User: The target is the bacterial hydrogenase maturation nickel metallochaperone HypA: MHELSIAHEIVETVRRYLPTGETKPVKRVSLRVGALNRLTPDSLRFCFEAASRGTVVEGAKLDIEETSGDEIRVVEFDLDDRSFP

The starting minibinder is: HLIQIGKNRYRLGVELSIKEAMDRLLEKYSKQNPPFADFVKVARKIKKKYGNDAKKIEEEASKQAEIYIPKLKGNMFLIMIIFDYIYFLKNQ

Predicted starting complex, target first:
Amino acid sequence: MHELSIAHEIVETVRRYLPTGETKPVKRVSLRVGALNRLTPDSLRFCFEAASRGTVVEGAKLDIEETSGDEIRVVEFDLDDRSFP
Amino acid sequence: HLIQIGKNRYRLGVELSIKEAMDRLLEKYSKQNPPFADFVKVARKIKKKYGNDAKKIEEEASKQAEIYIPKLKGNMFLIMIIFDYIYFLKNQ
């Protein structure tokens, strides 16, 4: 099973792109996963929850689009809306 | 490259590699846990010795996991990594 290593890498990828000291929580991460990788979406979501604990990614929803190829791509992420107007 | 596409929405388009993901995971936790690091070293030697013999790699690496897992003192995350890594090695 490769779900844990990929889930951890998703979390680290998002954290790498956030500014140092960012405290706004990550709300959603979107992922494209090619079917050739044989990754199970439910297992990947479970591992993502485990890998995200204690980080700004904790509690984020992992949106998975399954494709026919072999790509694994972190596409987008959303931060919590902290509108204060 | 990160692109802001909305108020709190960002696009990055980062391609992940299973091999690179595993390498980074192992490096991170080997720095934090000496018994885990020792298992990783032994598992690499097993892969080098047995090459593409998936059955032998799994058998020998599982025997080593039985030795090292008690030393992880119930850290279930590291234990999960050990089995993910054995699976990776036998299918590499």

Where do they meet?

Expert: A binder strand and loop follow the target's strand from Ile72 to Leu79, while binder helices cover the target's first helix. Every structure and binding effect here is predicted by computation, not measured.

User: The first trial changes glycine 13 to glutamine, in a binder loop whose backbone hydrogen-bonds to target Arg73, Val74 and Val75. What happens?

Expert: Predicted affinity holds steady, so the starting design remains the incumbent. Glutamine only grazes target Arg73 and Val74, suggesting that those bonds are dispensable.

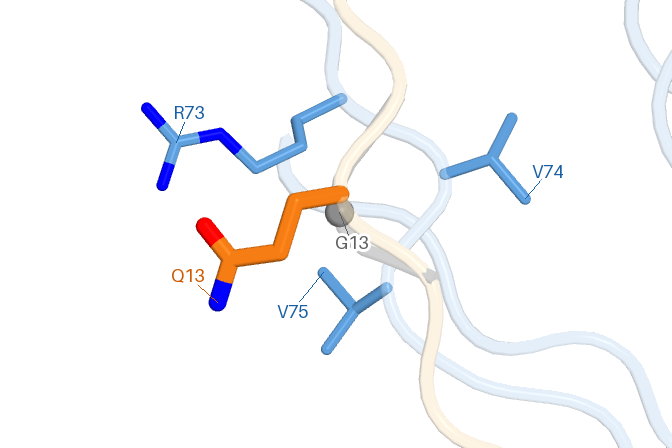
Glycine 13 to glutamine near target Arg73, Val74 and Val75, with the old side chain gray, the new one orange and target residues blue. These views use one predicted model apiece and draw its polar contacts as dashes; a bond that most other predictions lack is treated as absent in the text.

User: What about leucine 16 to isoleucine with leucine 25 to methionine? The first, in the loop, touches target Ile6, Glu9, Ile10, Ile72 and Val74; the second, in the first helix, touches target Ser5 and His8.

Expert: A predicted gain makes this the incumbent. Isoleucine keeps those partners except Ile6, methionine keeps both, and binder Tyr29 replaces Lys28 in hydrogen-bonding to target His8. The hydrophobic shapes may fit better, but neither substitution can be credited alone.

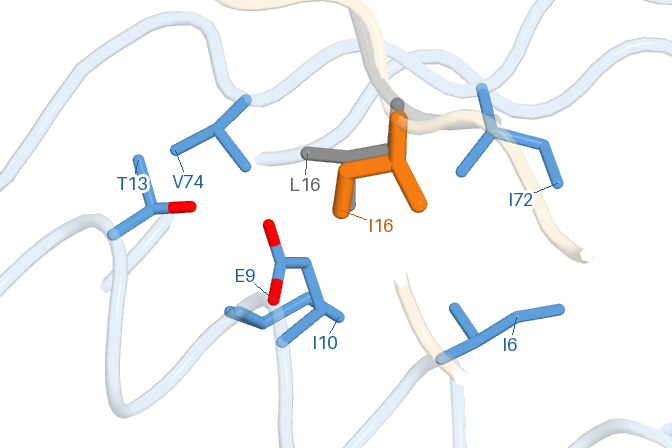
Leucine 16 to isoleucine among target Ile6, Ile10, Ile72 and Val74.

User: Next is leucine 12 to proline with glycine 13 to glutamine. Loop residue Leu12 lies against target Tyr17 and Val74 through Phe77; Gly13 bonds to target Arg73.

Expert: Predicted affinity is unchanged, and the incumbent stays. Proline, lacking an amide hydrogen, loses the backbone bond to target Val75, but glutamine's backbone bonds to Val74 and Val75, perhaps compensating.

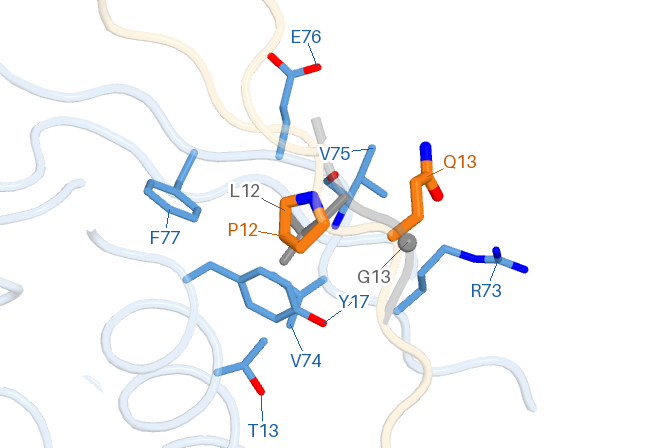
Leucine 12 to proline and glycine 13 to glutamine beside target Tyr17 and Arg73 through Phe77.

User: And phenylalanine 77 to valine with tyrosine 87 to histidine, in the binder's fourth helix? The phenylalanine contacts target Leu4, His8, Ala50 and Ala51, the tyrosine target Met1 and His2.

Expert: The pair brings a large predicted loss and is dropped. Valine makes no lasting contact, and histidine keeps only Met1. Valine is probably too short for that largely nonpolar patch, though either substitution could contribute.

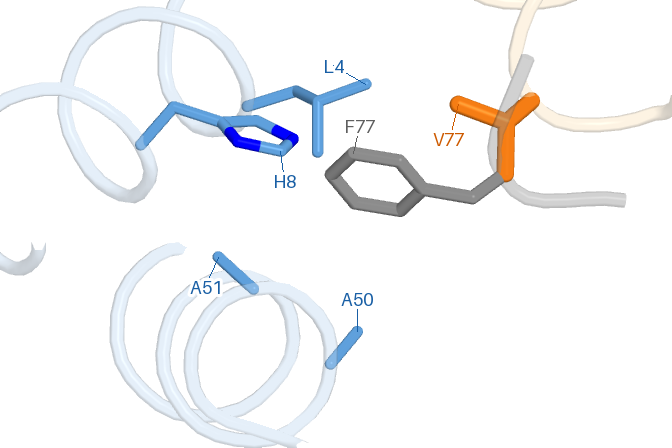
Phenylalanine 77 to valine near target Leu4, His8, Ala50 and Ala51.

User: Suppose tyrosine 87 to histidine comes with methionine 25 to leucine, the methionine lying against target Ser5 and His8?

Expert: Predicted affinity falls, so the incumbent stands. Leucine keeps both partners, but histidine again misses target His2, and the hydrogen bond to target His8 reverts from binder Tyr29 to Lys28. Either change might be responsible.

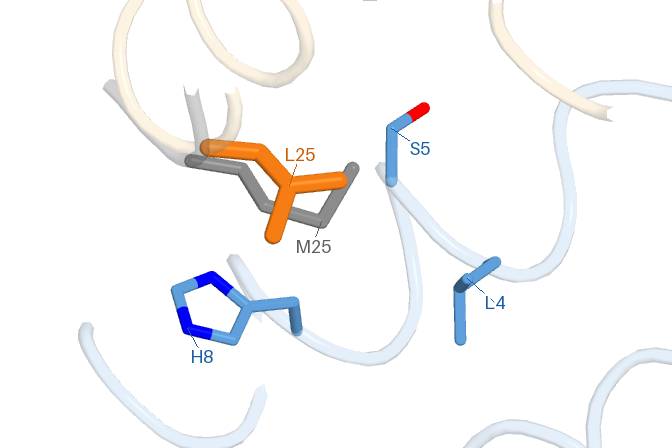
Methionine 25 to leucine beside target Leu4, Ser5 and His8.

User: How about leucine 12 to tyrosine with glutamate 15 to histidine? Leu12 spans target Tyr17 and the strand; Glu15, in the same loop, salt-bridges target Arg73 and sits near Glu71.

Expert: Predicted affinity falls sharply, and neither is kept. Tyrosine reaches target Thr13 but leaves Glu76 and Phe77, while histidine trades the salt bridge for a hydrogen bond. The ring at 12 may be too bulky, though it is not tested alone.

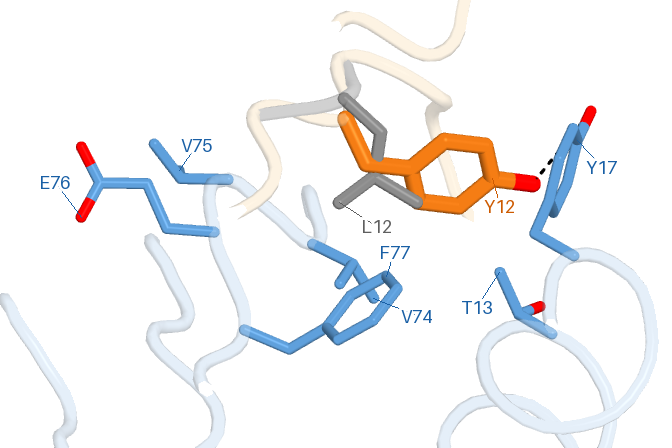
Leucine 12 to tyrosine near target Thr13, Tyr17, Val74 and Phe77.

User: Then glutamate 15 to alanine with aspartate 84 to valine? Glu15 has that salt bridge, and Asp84, in the fourth helix, touches target Met1 and Leu4.

Expert: There is no clear predicted change, leaving the incumbent in place. Alanine scarcely reaches the target, and valine retains only Leu4. The bridge to Arg73 seems expendable, unless valine offsets its loss.

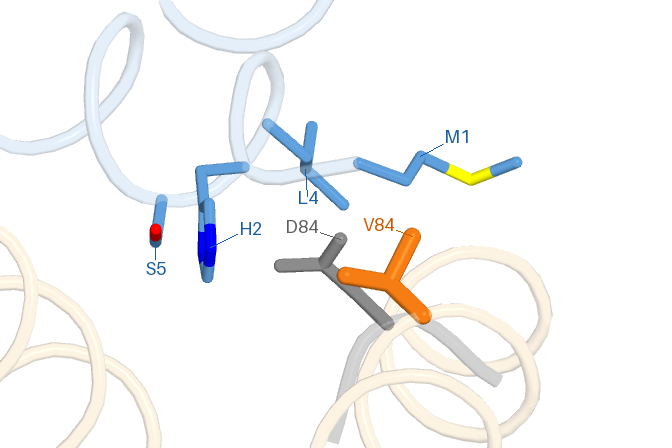
Aspartate 84 to valine near target Met1, His2, Leu4 and Ser5.

User: What does arginine 24 to phenylalanine do? This first-helix arginine salt-bridges target Glu9, close to target Arg16.

Expert: It gives a large predicted loss and is discarded. Phenylalanine merely brushes Glu9, and binder Tyr29 loses its bond to target His8. Pairing with the acid apparently outweighs any repulsion from Arg16.

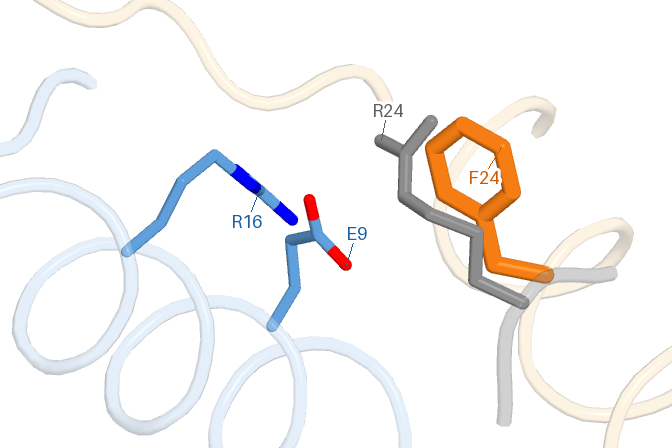
Arginine 24 to phenylalanine near target Glu9 and Arg16.

User: And leucine 2 to valine with aspartate 84 to lysine? Leu2, in a loop, rests against target Tyr17, Pro19 and Phe77; Asp84 meets target Met1 and Leu4.

Expert: Predicted affinity falls steeply, so the incumbent continues. Valine keeps only Tyr17, lysine hardly meets Met1, and binder Lys28 loses its salt bridge to target Glu12. Lost packing or an ill-placed positive charge could explain it.

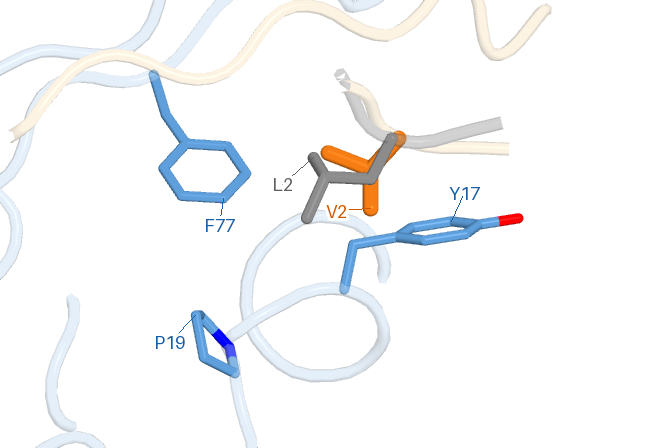
Leucine 2 to valine beside target Tyr17, Pro19 and Phe77.

User: What about aspartate 84 to serine alone, again beside target Met1 and Leu4?

Expert: Predicted affinity rises, and this becomes the incumbent. Serine keeps Leu4 and hydrogen-bonds to the backbone of Met1. A small, neutral hydroxyl probably suits this spot, bonding where valine cannot without placing a charge against nonpolar residues.

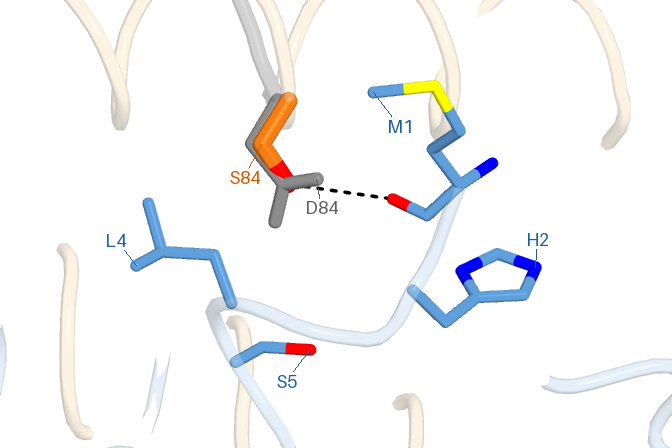
Aspartate 84 to serine near target Met1, His2, Leu4 and Ser5.

User: Next comes arginine 9 to lysine, on the binder's second strand. The arginine salt-bridges target Glu76 and Asp78, near target Arg28.

Expert: Predicted affinity stays level, and arginine is retained. Lysine bridges only Asp78, which may suffice because binder Arg11 also pairs with Glu76.

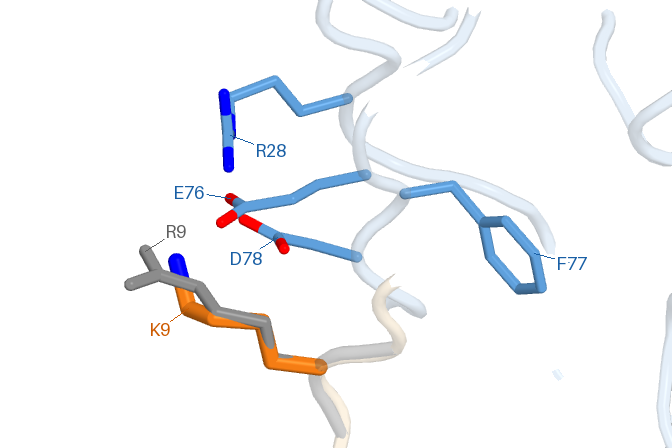
Arginine 9 to lysine near target Arg28, Glu76 and Asp78.

User: And leucine 2 to tyrosine with tyrosine 29 to phenylalanine? Leu2 touches target Tyr17, Pro19 and Phe77; Tyr29, in the first helix, hydrogen-bonds to target His8.

Expert: With no predicted difference to speak of, the incumbent stays. Tyr2 keeps only Tyr17, and Phe29 still leans on His8. Binder Lys28 takes over the hydrogen bond, possibly covering for the missing hydroxyl.

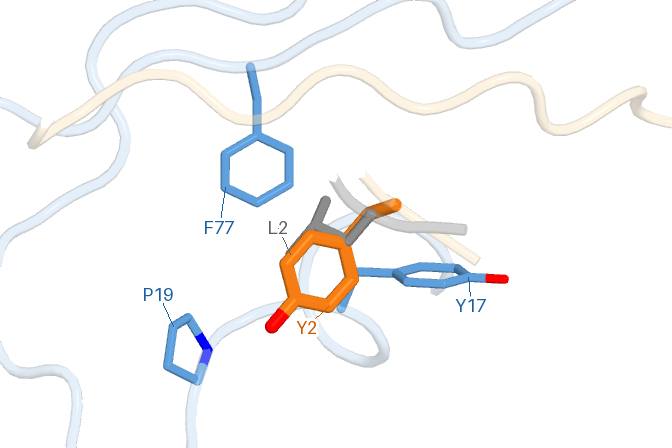
Leucine 2 to tyrosine beside target Tyr17, Pro19 and Phe77.

User: What of lysine 28 to serine? This first-helix lysine salt-bridges target Glu12, near target Arg15.

Expert: That is a predicted loss, so lysine remains. Serine has no persistent target contact, and binder Tyr29's bond to target His8 disappears too. Length and positive charge are probably needed to engage Glu12.

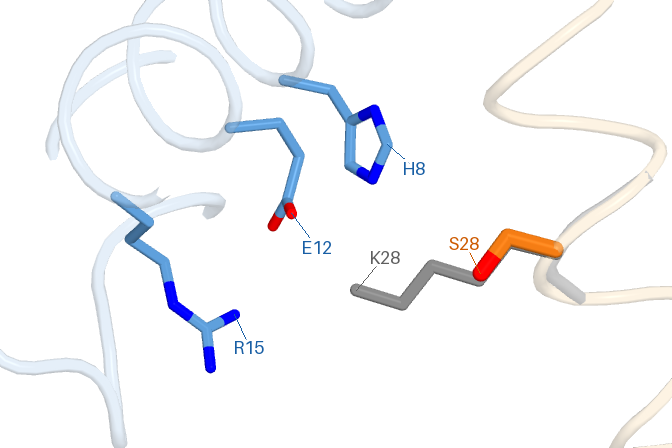
Lysine 28 to serine near target His8, Glu12 and Arg15.

User: How about valine 14 to methionine with arginine 24 to tyrosine? Loop residue Val14 touches target Thr13 and Tyr17 and bonds to the backbone of Val74; Arg24 pairs with target Glu9.

Expert: The predicted loss is large, and both are dropped. Methionine preserves valine's contacts, while tyrosine leaves Glu9 for target Glu12. The broken salt bridge is the likelier cause, given phenylalanine's result there, though methionine may contribute.

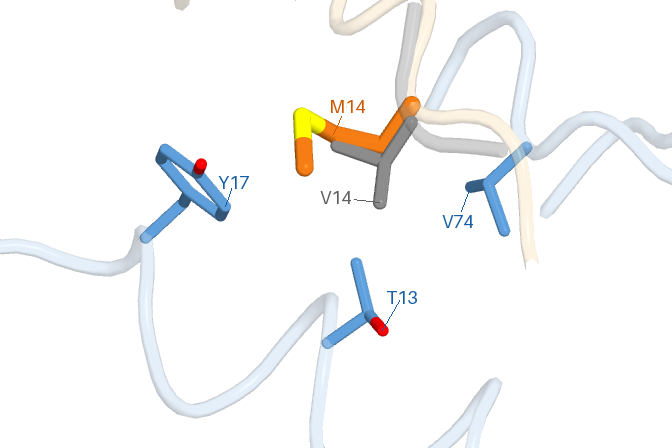
Valine 14 to methionine beside target Thr13, Tyr17 and Val74.

User: And glycine 13 to phenylalanine? In the incumbent, this glycine only skims target Arg73 and Val74.

Expert: Predicted affinity is about the same, so glycine stays. The ring lies against Arg73 without evident benefit, suggesting a tolerant position.

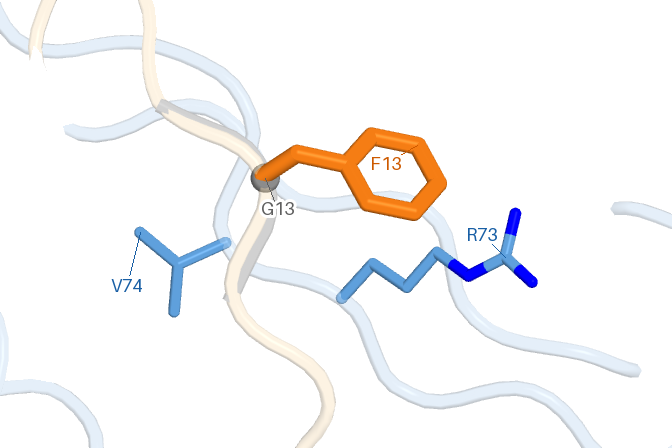
Glycine 13 to phenylalanine near target Arg73 and Val74.

User: What about isoleucine 5 to threonine with alanine 21 to leucine? Ile5, on the first strand, touches target Glu76; Ala21, in the first helix, sits against target Ser5 and Glu9.

Expert: Predicted affinity falls heavily, and the pair is rejected. The complex cannot be modelled reliably, so contacts offer no explanation. Leucine might crowd the target's helix, or threonine might unsettle the binder's strand.

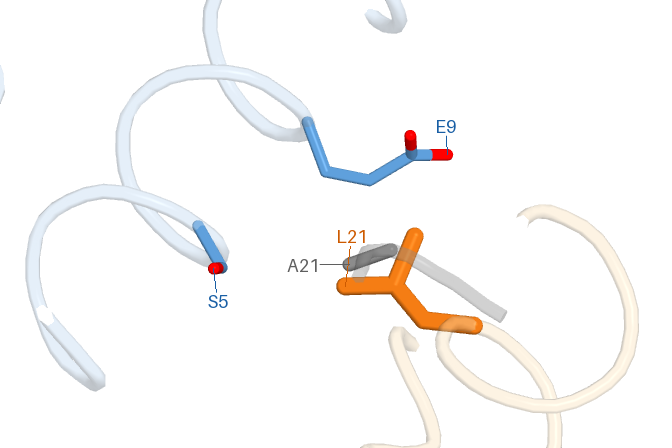
Alanine 21 to leucine near target Ser5 and Glu9.

User: Which design comes out best?

Expert: The one carrying leucine 16 to isoleucine, leucine 25 to methionine and aspartate 84 to serine, with a confidently modelled interface and a large predicted gain over the start: HLIQIGKNRYRLGVEISIKEAMDRMLEKYSKQNPPFADFVKVARKIKKKYGNDAKKIEEEASKQAEIYIPKLKGNMFLIMIIFSYIYFLKNQ

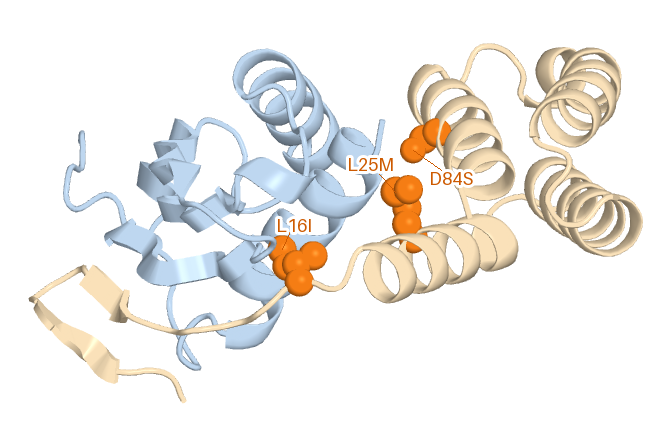
The final complex, with the target pale blue, the binder pale orange and side chains that differ from the start as orange spheres.

User: What does this target want from a binder?

Expert: The predictions favor backbone pairing along the target's strand, supported by aliphatic side chains at binder positions 12, 14 and 16. Against the target's first helix, they favor binder Arg24 and Lys28 facing Glu9 and Glu12, and a small hydroxyl at 84 beside Met1. Binder Ala21, Met25, Phe77 and Tyr87 also look worth keeping, although that evidence comes from paired substitutions. Binder position 13 tolerates varied side chains, and 9 accepts either arginine or lysine.

The predictions argue most directly against an aromatic ring at binder position 24 or a short neutral residue at 28. Less certainly, they disfavor shrinking the rings at 77 and 87, adding bulk at 12 or 21, and placing lysine at 84.